A minibinder against the archaeal cell division protein SepF

An isoleucine on one strand of SepF, an archaeal cell division protein, met the starting binder in two ways: its backbone paired with a binder strand, while nonpolar binder side chains gathered around it. A script made substitutions in this 80-residue minibinder, each trial building on the best design so far, the current lead. All structures and binding effects described here were predicted by computer, and none was measured.

Target sequence: MDLDLSDYEEVVENEPAEMYIRIAELNNLNDIPDLKKEIYNGNMLLVDISLIKQDKFNLDRAIKELKQVVEDTHGDIAGIGEDQIILAPMGVRINRSKIIGAKK

Starting binder sequence: SREEAVEVLREEFRRRGTAVITHRLLVEMGVLSPPPDEASRLFRAEKADEKDERIVARILIDLAGGREGVTLQLPDAVDI

Predicted starting complex, target first:
Amino acid sequence: MDLDLSDYEEVVENEPAEMYIRIAELNNLNDIPDLKKEIYNGNMLLVDISLIKQDKFNLDRAIKELKQVVEDTHGDIAGIGEDQIILAPMGVRINRSKIIGAKK
Amino acid sequence: SREEAVEVLREEFRRRGTAVITHRLLVEMGVLSPPPDEASRLFRAEKADEKDERIVARILIDLAGGREGVTLQLPDAVDI
């Protein structure tokens, strides 16, 4: 499928985005303040948790902190695959298609 | 179609290192029908690894397609 993107490319280079989707890592609890700042700024994060997963105590604490952030901002948080989570800012929900019988 | 838009965005990631979507592009691709206030809504994603390209592309499309409040349709999302 080929579209004429010439005007699109010019707009892309010259305008700031309403929302950015950023790629981040959560390696230890010290990373959390930067992640919170992104959500408060209205951005979305795709976060790799593969390294902190090996420290289940700190992972649980990190997830608890991040759940609080999305509650405070009326955003959302969900797991994707084995090693990633998505953090969504205010106004964005994430549909869970694999949880059977779960209530929220 | 949504799947056609996903593939266009994946090619953009490969060519440019980032991907951007607007409501206008979705209208031009036949994903959306009515003309909205599309010039004012731009969404940008940073370069993702190959494994994340589809996820990020789907997020961009869903964001740009929503007017107020959006629910992302991600196939593998689970509660944590």
């Amino acid at each position: 499928m080929d579209l004429d993107l010439s005007d699109y490319e010019e707009v892309v280079e010259n305008e700031p985005a309403e929302m950015y989707i950023r790629i981040a890592e959560l390696n230890n609890l010290n990373d959390i303040p930067d992640l919170k700042k992104e959500i408060y700024n209205g951005n979305m994060l795709l976060v790799d948790i593969s390294l902190i997963k090996q420290d289940k105590f700190n992972l649980d604490r990190a997830i608890k902190e991040l759940k609080q952030v999305v509650e405070d901002t009326h955003g959302d948080i969900a797991g994707i695959g084995e090693d990633q989570i998505i953090l969504a800012p205010m106004g964005v929900r994430i549909n869970r298609s694999k949880i059977i019988g779960a209530k929220k | 179609s949504r799947e056609e838009a996903v593939e266009v965005l994946r090619e953009e990631f490969r060519r440019r290192g980032t991907a951007v979507i607007t409501h206008r592009l979705l209208v031009e691709m036949g994903v959306l029908s009515p003309p909205p206030d599309e010039a004012s809504r731009l969404f940008r994603a940073e370069k993702a690894d190959e494994k994340d390209e589809r996820i990020v592309a789907r997020i961009l499309i869903d964001l740009a397609g929503g007017r107020e409040g959006v629910t992302l349709q991600l196939p593998d999302a689970v509660d944590i």

The binder's second strand ran along target Glu18 to Ile23, including that isoleucine, Ile21, and its third strand paired with target Gly91 to Asn95. Its third helix covered target Ile21, Met44 and Ile80, its first strand lay against target Tyr8, and its tail reached target Ile63 and Lys67.

Trial 1 combined Arg41Tyr and Val70Ile. Binder Arg41, in a loop, had formed a salt bridge with target Glu18, and Val70 had rested on target Val92 while pairing its backbone with Gly91 and Arg93. The variant was a far poorer predicted binder than the start and was dropped. It could not be placed reliably on SepF. Tyrosine cannot supply the lost charge, and isoleucine may have crowded the strand, but their effects could not be separated.

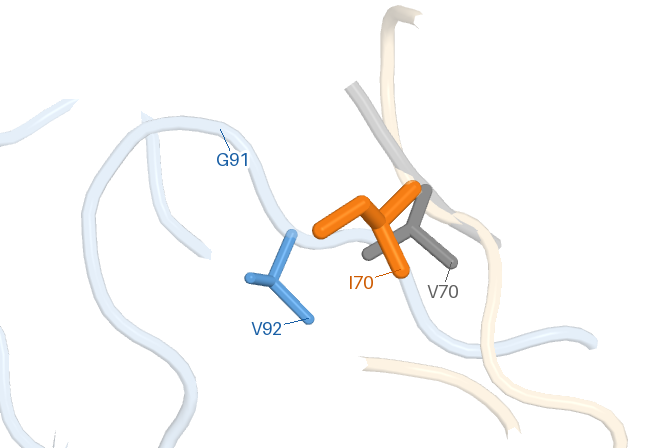
Val70Ile near target Gly91 and Val92, with the old side chain gray, the new one orange and target residues blue. Only one of the repeated predictions is pictured each time, with dashes for its possible hydrogen bonds; the text follows the consensus of the predictions, so the two can differ.

Trial 2 made Thr71Ile and Ile80Phe. Binder Thr71 had touched target Asn95, and the binder's terminal Ile80 had sat among target Ile63, Ile77, Ala78 and Ile85. The pair was predicted to destabilize the complex and was set aside. Both positions kept their partners, and the ring added target Gly79, so the contacts did not explain the decline. Isoleucine may have suited the polar asparagine less well, or the ring may have fitted awkwardly.

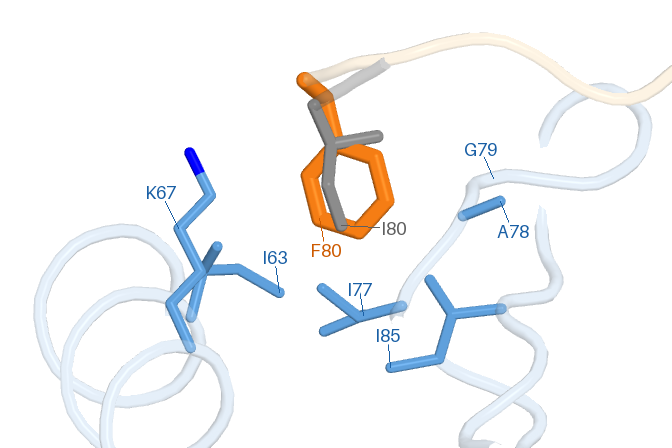
Binder Ile80Phe among target Ile63, Lys67, Ile77, Ala78, Gly79 and Ile85.

Trial 3 introduced Ala48Pro and Asp52Asn. Binder Ala48, in the loop after the second strand, had only grazed target Ile23. Asp52, on the third helix, had touched target Leu46 and hydrogen bonded to Gln84. Together they were predicted to stabilize the complex, and the variant became the current lead. Pro48 now pressed against target Ile23, while Asn52 kept the aspartate's contacts. Proline may have stiffened the loop, and a neutral amide may have been easier to bury beside leucine, though neither was tested alone.

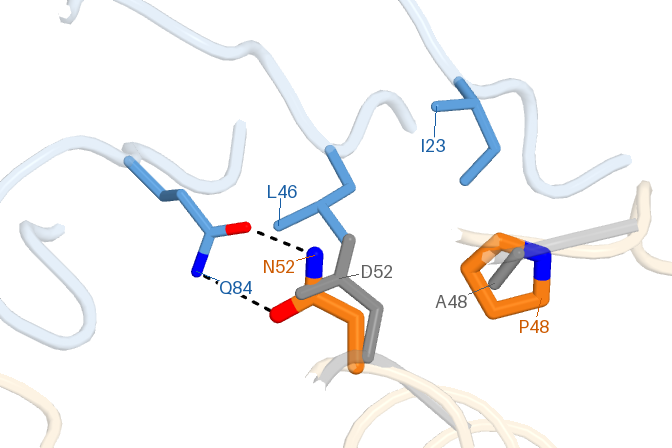
Ala48Pro and Asp52Asn with target Ile23, Leu46 and Gln84.

Trial 4 paired Phe43Ala with Pro48Ala. Binder Phe43, on the second strand, had covered target Glu18 and Met19, and Pro48 had met target Ile23. The result was a much poorer predicted binder and was discarded. No dependable bound structure emerged. Since the starting design had docked with Ala48, loss of the aromatic ring seemed the likelier cause, although this trial did not isolate it.

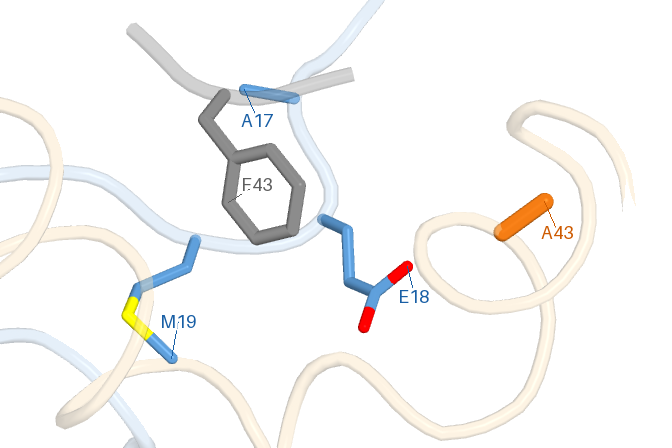
Phe43Ala, laid onto the earlier design's pose, beside target Ala17, Glu18 and Met19.

Trial 5 tested Lys47Ile and Val70Tyr. Binder Lys47, in a loop, had brushed target Ile23, while Val70 had paired with target Gly91 and Arg93. The substitutions were predicted to destabilize the complex and were not kept. Ile47 made no lasting contact. Tyr70 stayed on target Val92 but lost the backbone bond to Gly91, and binder Arg16 lost its salt bridge to target Glu9. The bulky ring may have frayed the end of the strand pairing.

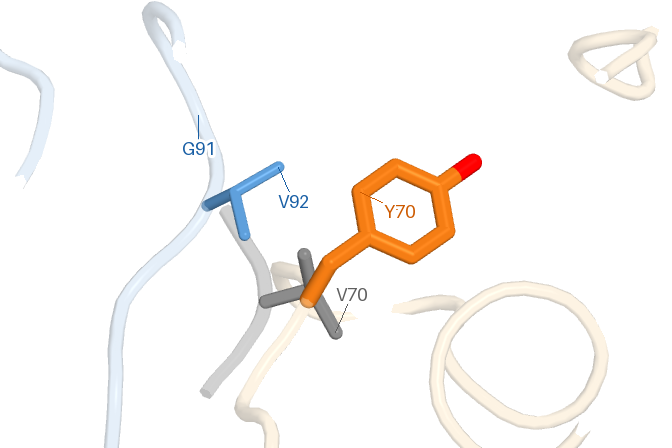
Val70Tyr next to target Gly91 and Val92.

Trial 6 made Gln73His just after the third strand, where the glutamine had lain against target Asn95 and hydrogen bonded to it. Predicted binding was essentially unchanged, and the current lead stayed. Histidine scarcely reached the asparagine, which suggested that the hydrogen bond contributed little, as is common where water can take its place.

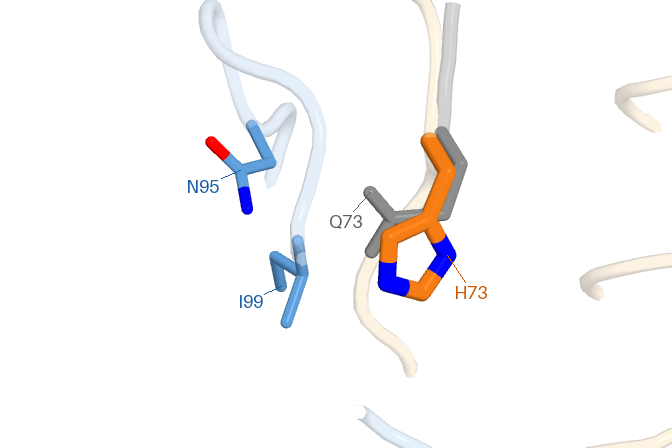
Gln73His with target Asn95 and Ile99.

In trial 7, Leu74Phe replaced a loop leucine that had leaned on target Ile80. This gave a poorer predicted binder, so leucine was retained. Phenylalanine kept that contact and added target Ile86 and a backbone bond to Asn95, while binder Arg16 stopped packing against target Glu9. Making room for the ring may have shifted the binder, but the local contacts did not account for the result.

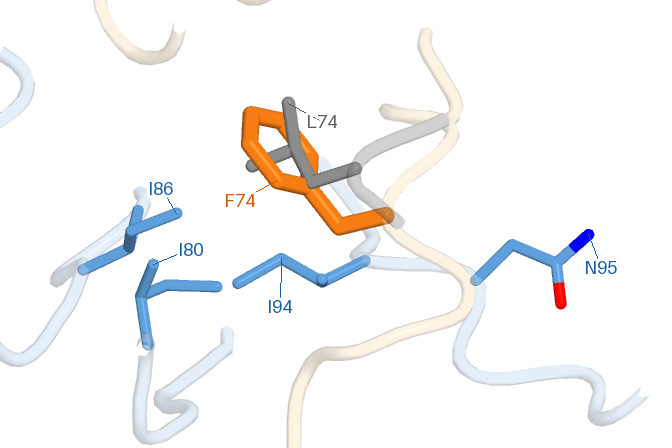
Leu74Phe among target Ile80, Ile86, Ile94 and Asn95.

Trial 8 made Pro48Met at the loop position resting on target Ile23. It was predicted to destabilize the complex, and proline stayed. Methionine still reached Ile23, but binder Ala45 came off target Ile21. Proline's value therefore probably lay partly in shaping the backbone at the end of the strand, which a flexible nonpolar side chain could not do.

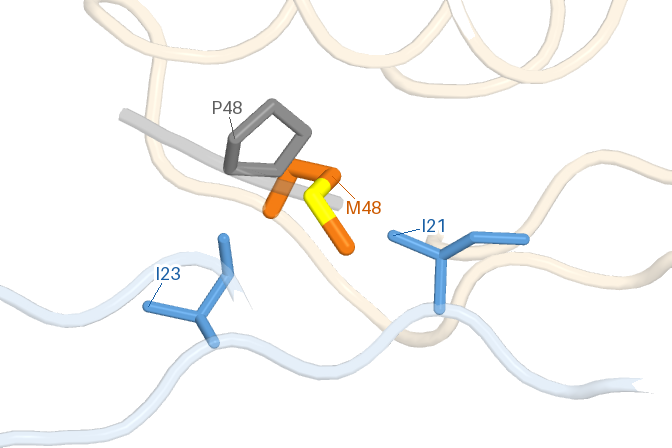
Pro48Met beside target Ile21 and Ile23.

Trial 9 placed Leu60Tyr in the third helix, where the leucine had contacted target Ile21. The substitution was predicted to destabilize the complex severely and was rejected. The variant had no trustworthy position on the target. A large ring with a polar hydroxyl probably could not fit where this helix met the paired strands.

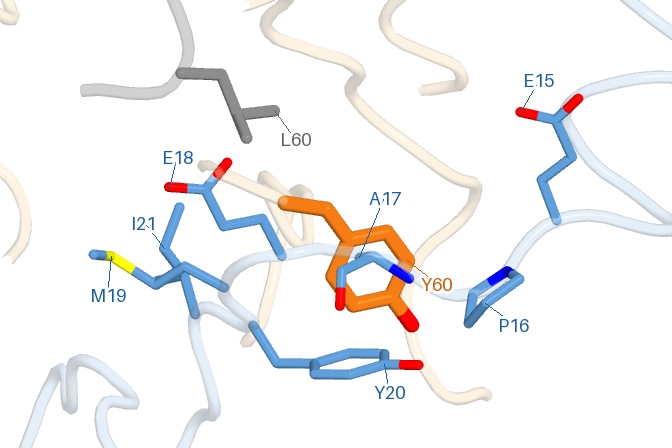
Leu60Tyr, laid onto the earlier design's pose, alongside target Glu15 to Ile21.

Trial 10 combined Glu46Val and Leu63Val. Binder Glu46, on the second strand, had formed a salt bridge with target Arg22 and hydrogen bonds to the backbone of Ile21 and Ile23. Leu63, on the third helix, had covered target Met19, Ile21 and Met44. This was a far poorer predicted binder and went no further. Val46 kept only the backbone pairing with target Ile21, and Val63 reached only Met19. Either the lost polar interactions or the thinner packing could have been responsible, or both.

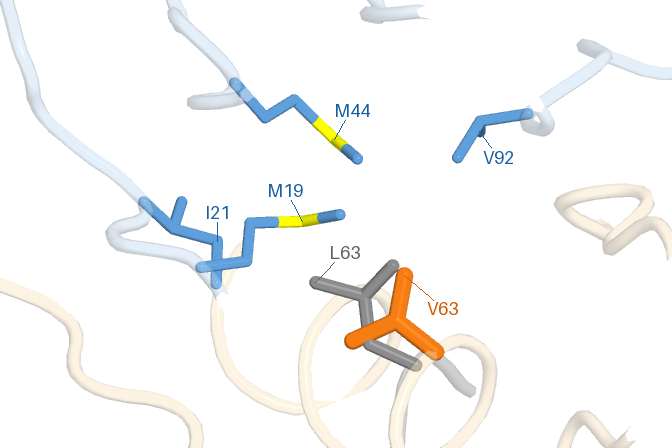
Leu63Val with target Met19, Ile21, Met44 and Val92.

Trial 11 made Glu4Arg in the first helix and Arg58Leu in the third. Neither original residue had been in steady contact with SepF. The variant was a better predicted binder and became the current lead. The new residues made no steady contact either, so the interface offered no direct explanation. A charge effect near the target's acidic amino terminus or a steadier binder helix were both possible.

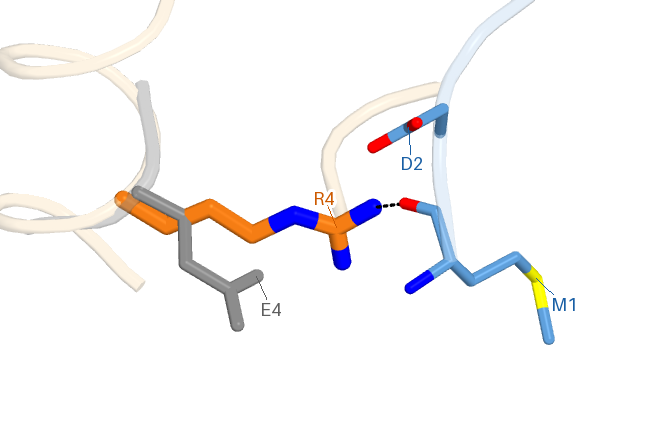
Glu4Arg with target Met1 and Asp2.

Trial 12 brought together Leu63Met and Ala77Val. In the current lead, binder Leu63 had touched target Met19, Ile21, Met44 and Val92, and Ala77, in the tail, had paired its backbone with target Ser97. The complex was predicted to be about as stable as before, and neither substitution was adopted. Met63 lost target Ile21, which binder Ile59 picked up, and Val77 traded target Ser97 for Ile94 and Arg96. The gains and losses may have roughly cancelled.

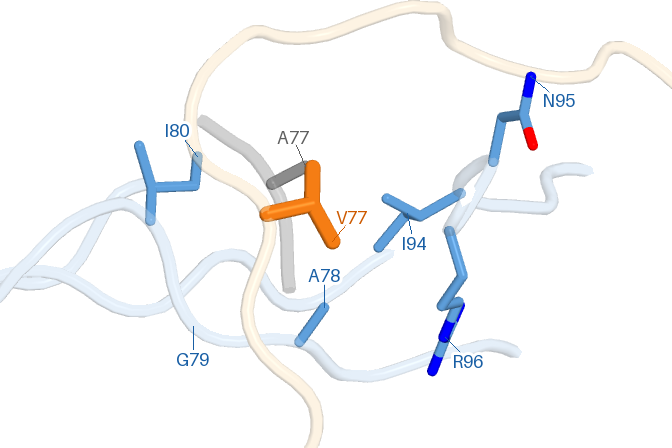
Ala77Val near target Ala78 to Ile80 and Ile94 to Arg96.

Trial 13 made Leu25Arg in the second helix, where the leucine had lain against target Tyr8. It was predicted to stabilize the complex and was carried into the current lead. Arginine kept the tyrosine contact. Elsewhere, binder Glu46 regained its salt bridge to target Arg22 and Ile59 its contact with target Ile21, while other contacts lapsed, including the salt bridge from binder Lys51 to target Asp48. Arginine can lie along an aromatic ring, and its charge plausibly suited this acidic stretch of SepF.

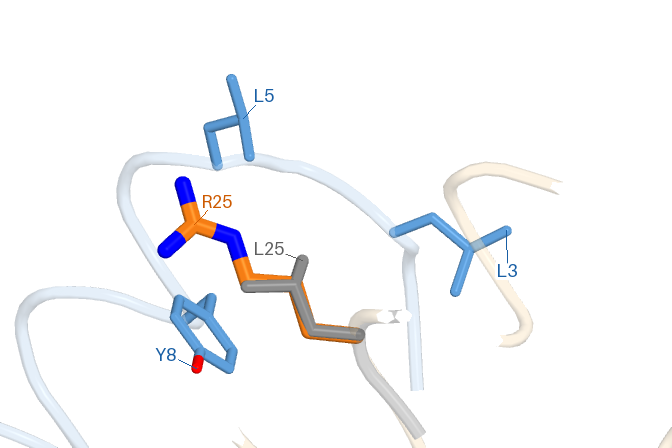
Leu25Arg beside target Leu3, Leu5 and Tyr8.

Trial 14 tested Phe13Tyr at a position in the first helix with no regular target partner. The variant was a much poorer predicted binder and was dropped. Tyrosine had no partner either, but binder Pro48 left target Ile23, even as Lys51 reached target Asp48 and Ile59 reached target Ile86. The added hydroxyl may have disturbed the binder's own packing and affected the interface indirectly.

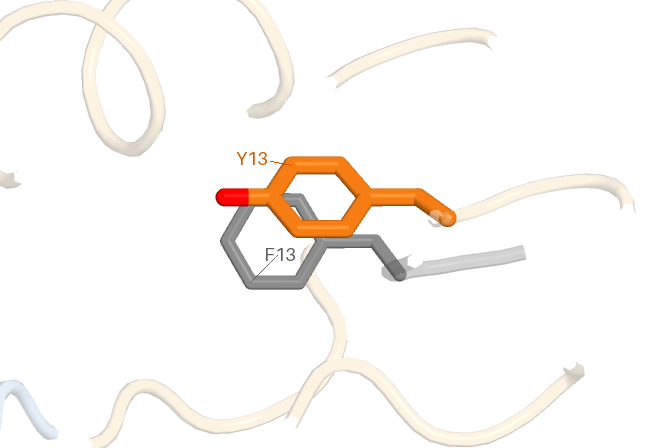
Phe13Tyr, with no target residue near enough to be drawn.

Trial 15 introduced Arg24Asn in the second helix, where the arginine had made no persistent contact with SepF. Predicted binding stayed about level, and the current lead was retained. Asparagine did not engage the target either, consistent with a position that mattered little to the interface.

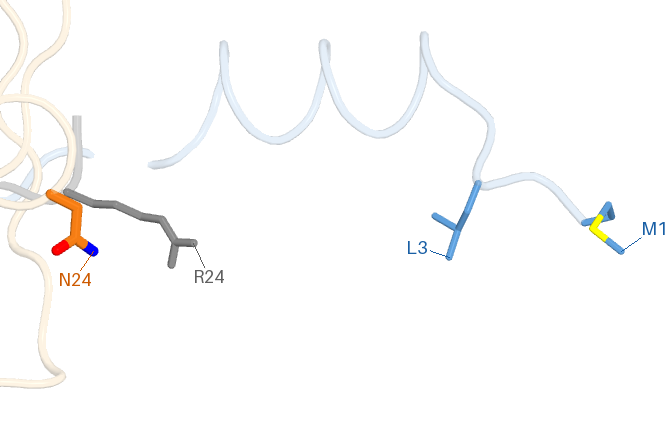
Arg24Asn with target Met1 and Leu3.

Trial 16 made Ile21Leu in the binder's first strand, where the isoleucine had only skimmed target Tyr8. It was predicted to be roughly neutral and was not taken forward. Leucine held no steady contact, and there had probably been little to lose.

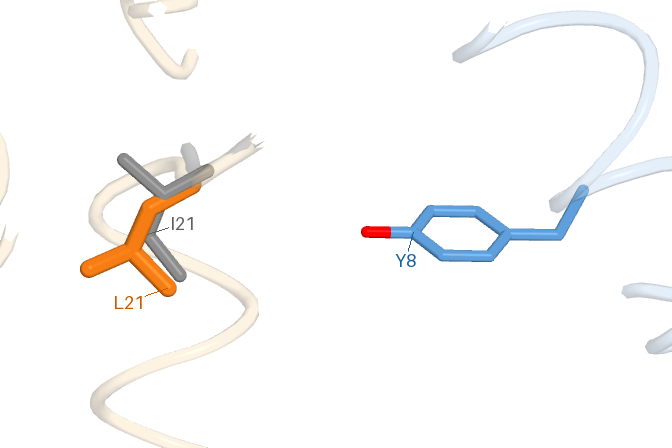
Binder Ile21Leu near target Tyr8.

Trial 17 paired Lys47Arg with Ala77Val. Binder Lys47 had been in glancing contact with target Ile23, and Ala77 had hydrogen bonded through its backbone to target Ser97. The pair was predicted to destabilize the complex and was discarded. Arg47 remained marginal, Val77 exchanged target Ser97 for Ile94, and binder Pro48, Ile59 and Leu72 lost target Ile23, Ile21 and Ile94, respectively. That loosening may explain the decline, but Ala77Val had been tolerated alongside Leu63Met and could not take the blame alone.

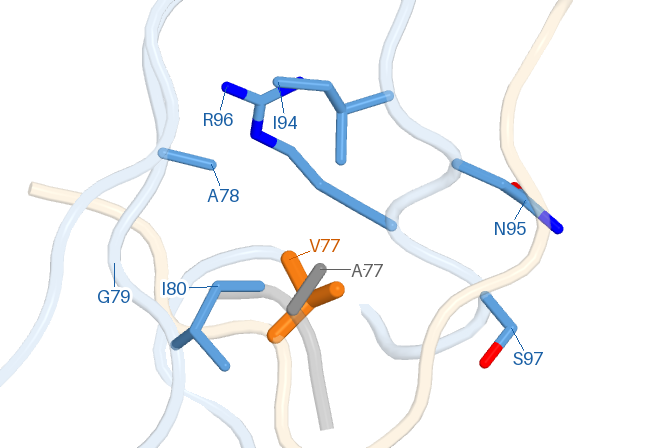
Ala77Val near target Ala78 to Ile80 and Ile94 to Ser97.

Trial 18 made Val78Leu in the tail, where the valine had rested on target Gly79 and paired with its backbone. The variant was a comparable predicted binder, and the current lead stood. Leucine lost the packing but kept the hydrogen bond, suggesting that the backbone mattered more here than the side chain.

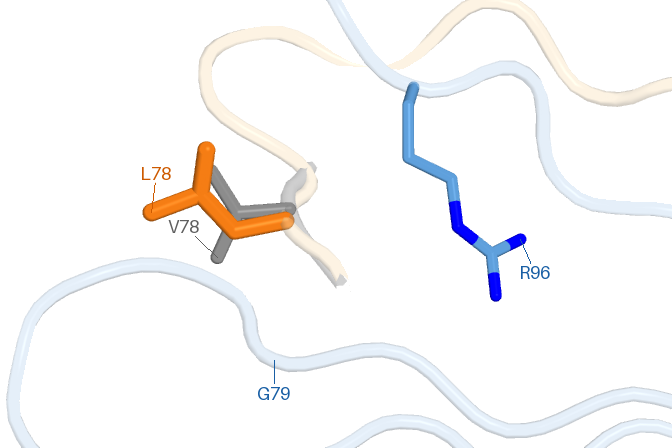
Val78Leu with target Gly79 and Arg96.

The best design overall came from trial 13. It carried Glu4Arg, Leu25Arg, Ala48Pro, Asp52Asn and Arg58Leu, and was a far better predicted binder than the start, with a confidently modelled interface.

Final binder sequence: SRERAVEVLREEFRRRGTAVITHRRLVEMGVLSPPPDEASRLFRAEKPDEKNERIVALILIDLAGGREGVTLQLPDAVDI

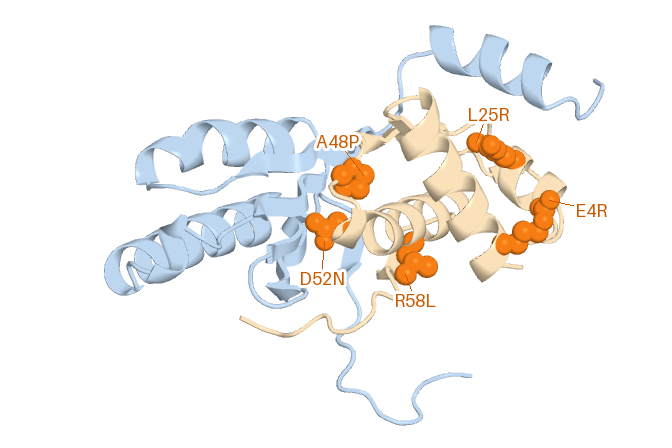
The whole final complex, with the target pale blue, the binder pale orange and side chains that differ from the start as orange spheres.

The predictions favored a binder that paired with both target strands, through binder positions 42 to 46 and 70 to 72, and covered target Met19, Ile21 and Met44 with aliphatic side chains from its third helix. On the binder they favored leucine at 60, leucine or possibly methionine at 63, proline at 48 against target Ile23, and arginine at 25 against target Tyr8. Paired substitutions gave less direct support for Arg41 and Glu46 opposite target Glu18 and Arg22, and for binder Phe43, Val70, a neutral Asn52, and Arg4 with Leu58. Binder positions 21, 24, 73 and 78 tolerated the substitutions tried. The predictions went against variants that trimmed the central side chains, added a hydroxyl to binder Phe13, or put an aromatic ring in place of an aliphatic side chain at binder 60, 70, 74 or 80, even when the ring touched more of the target.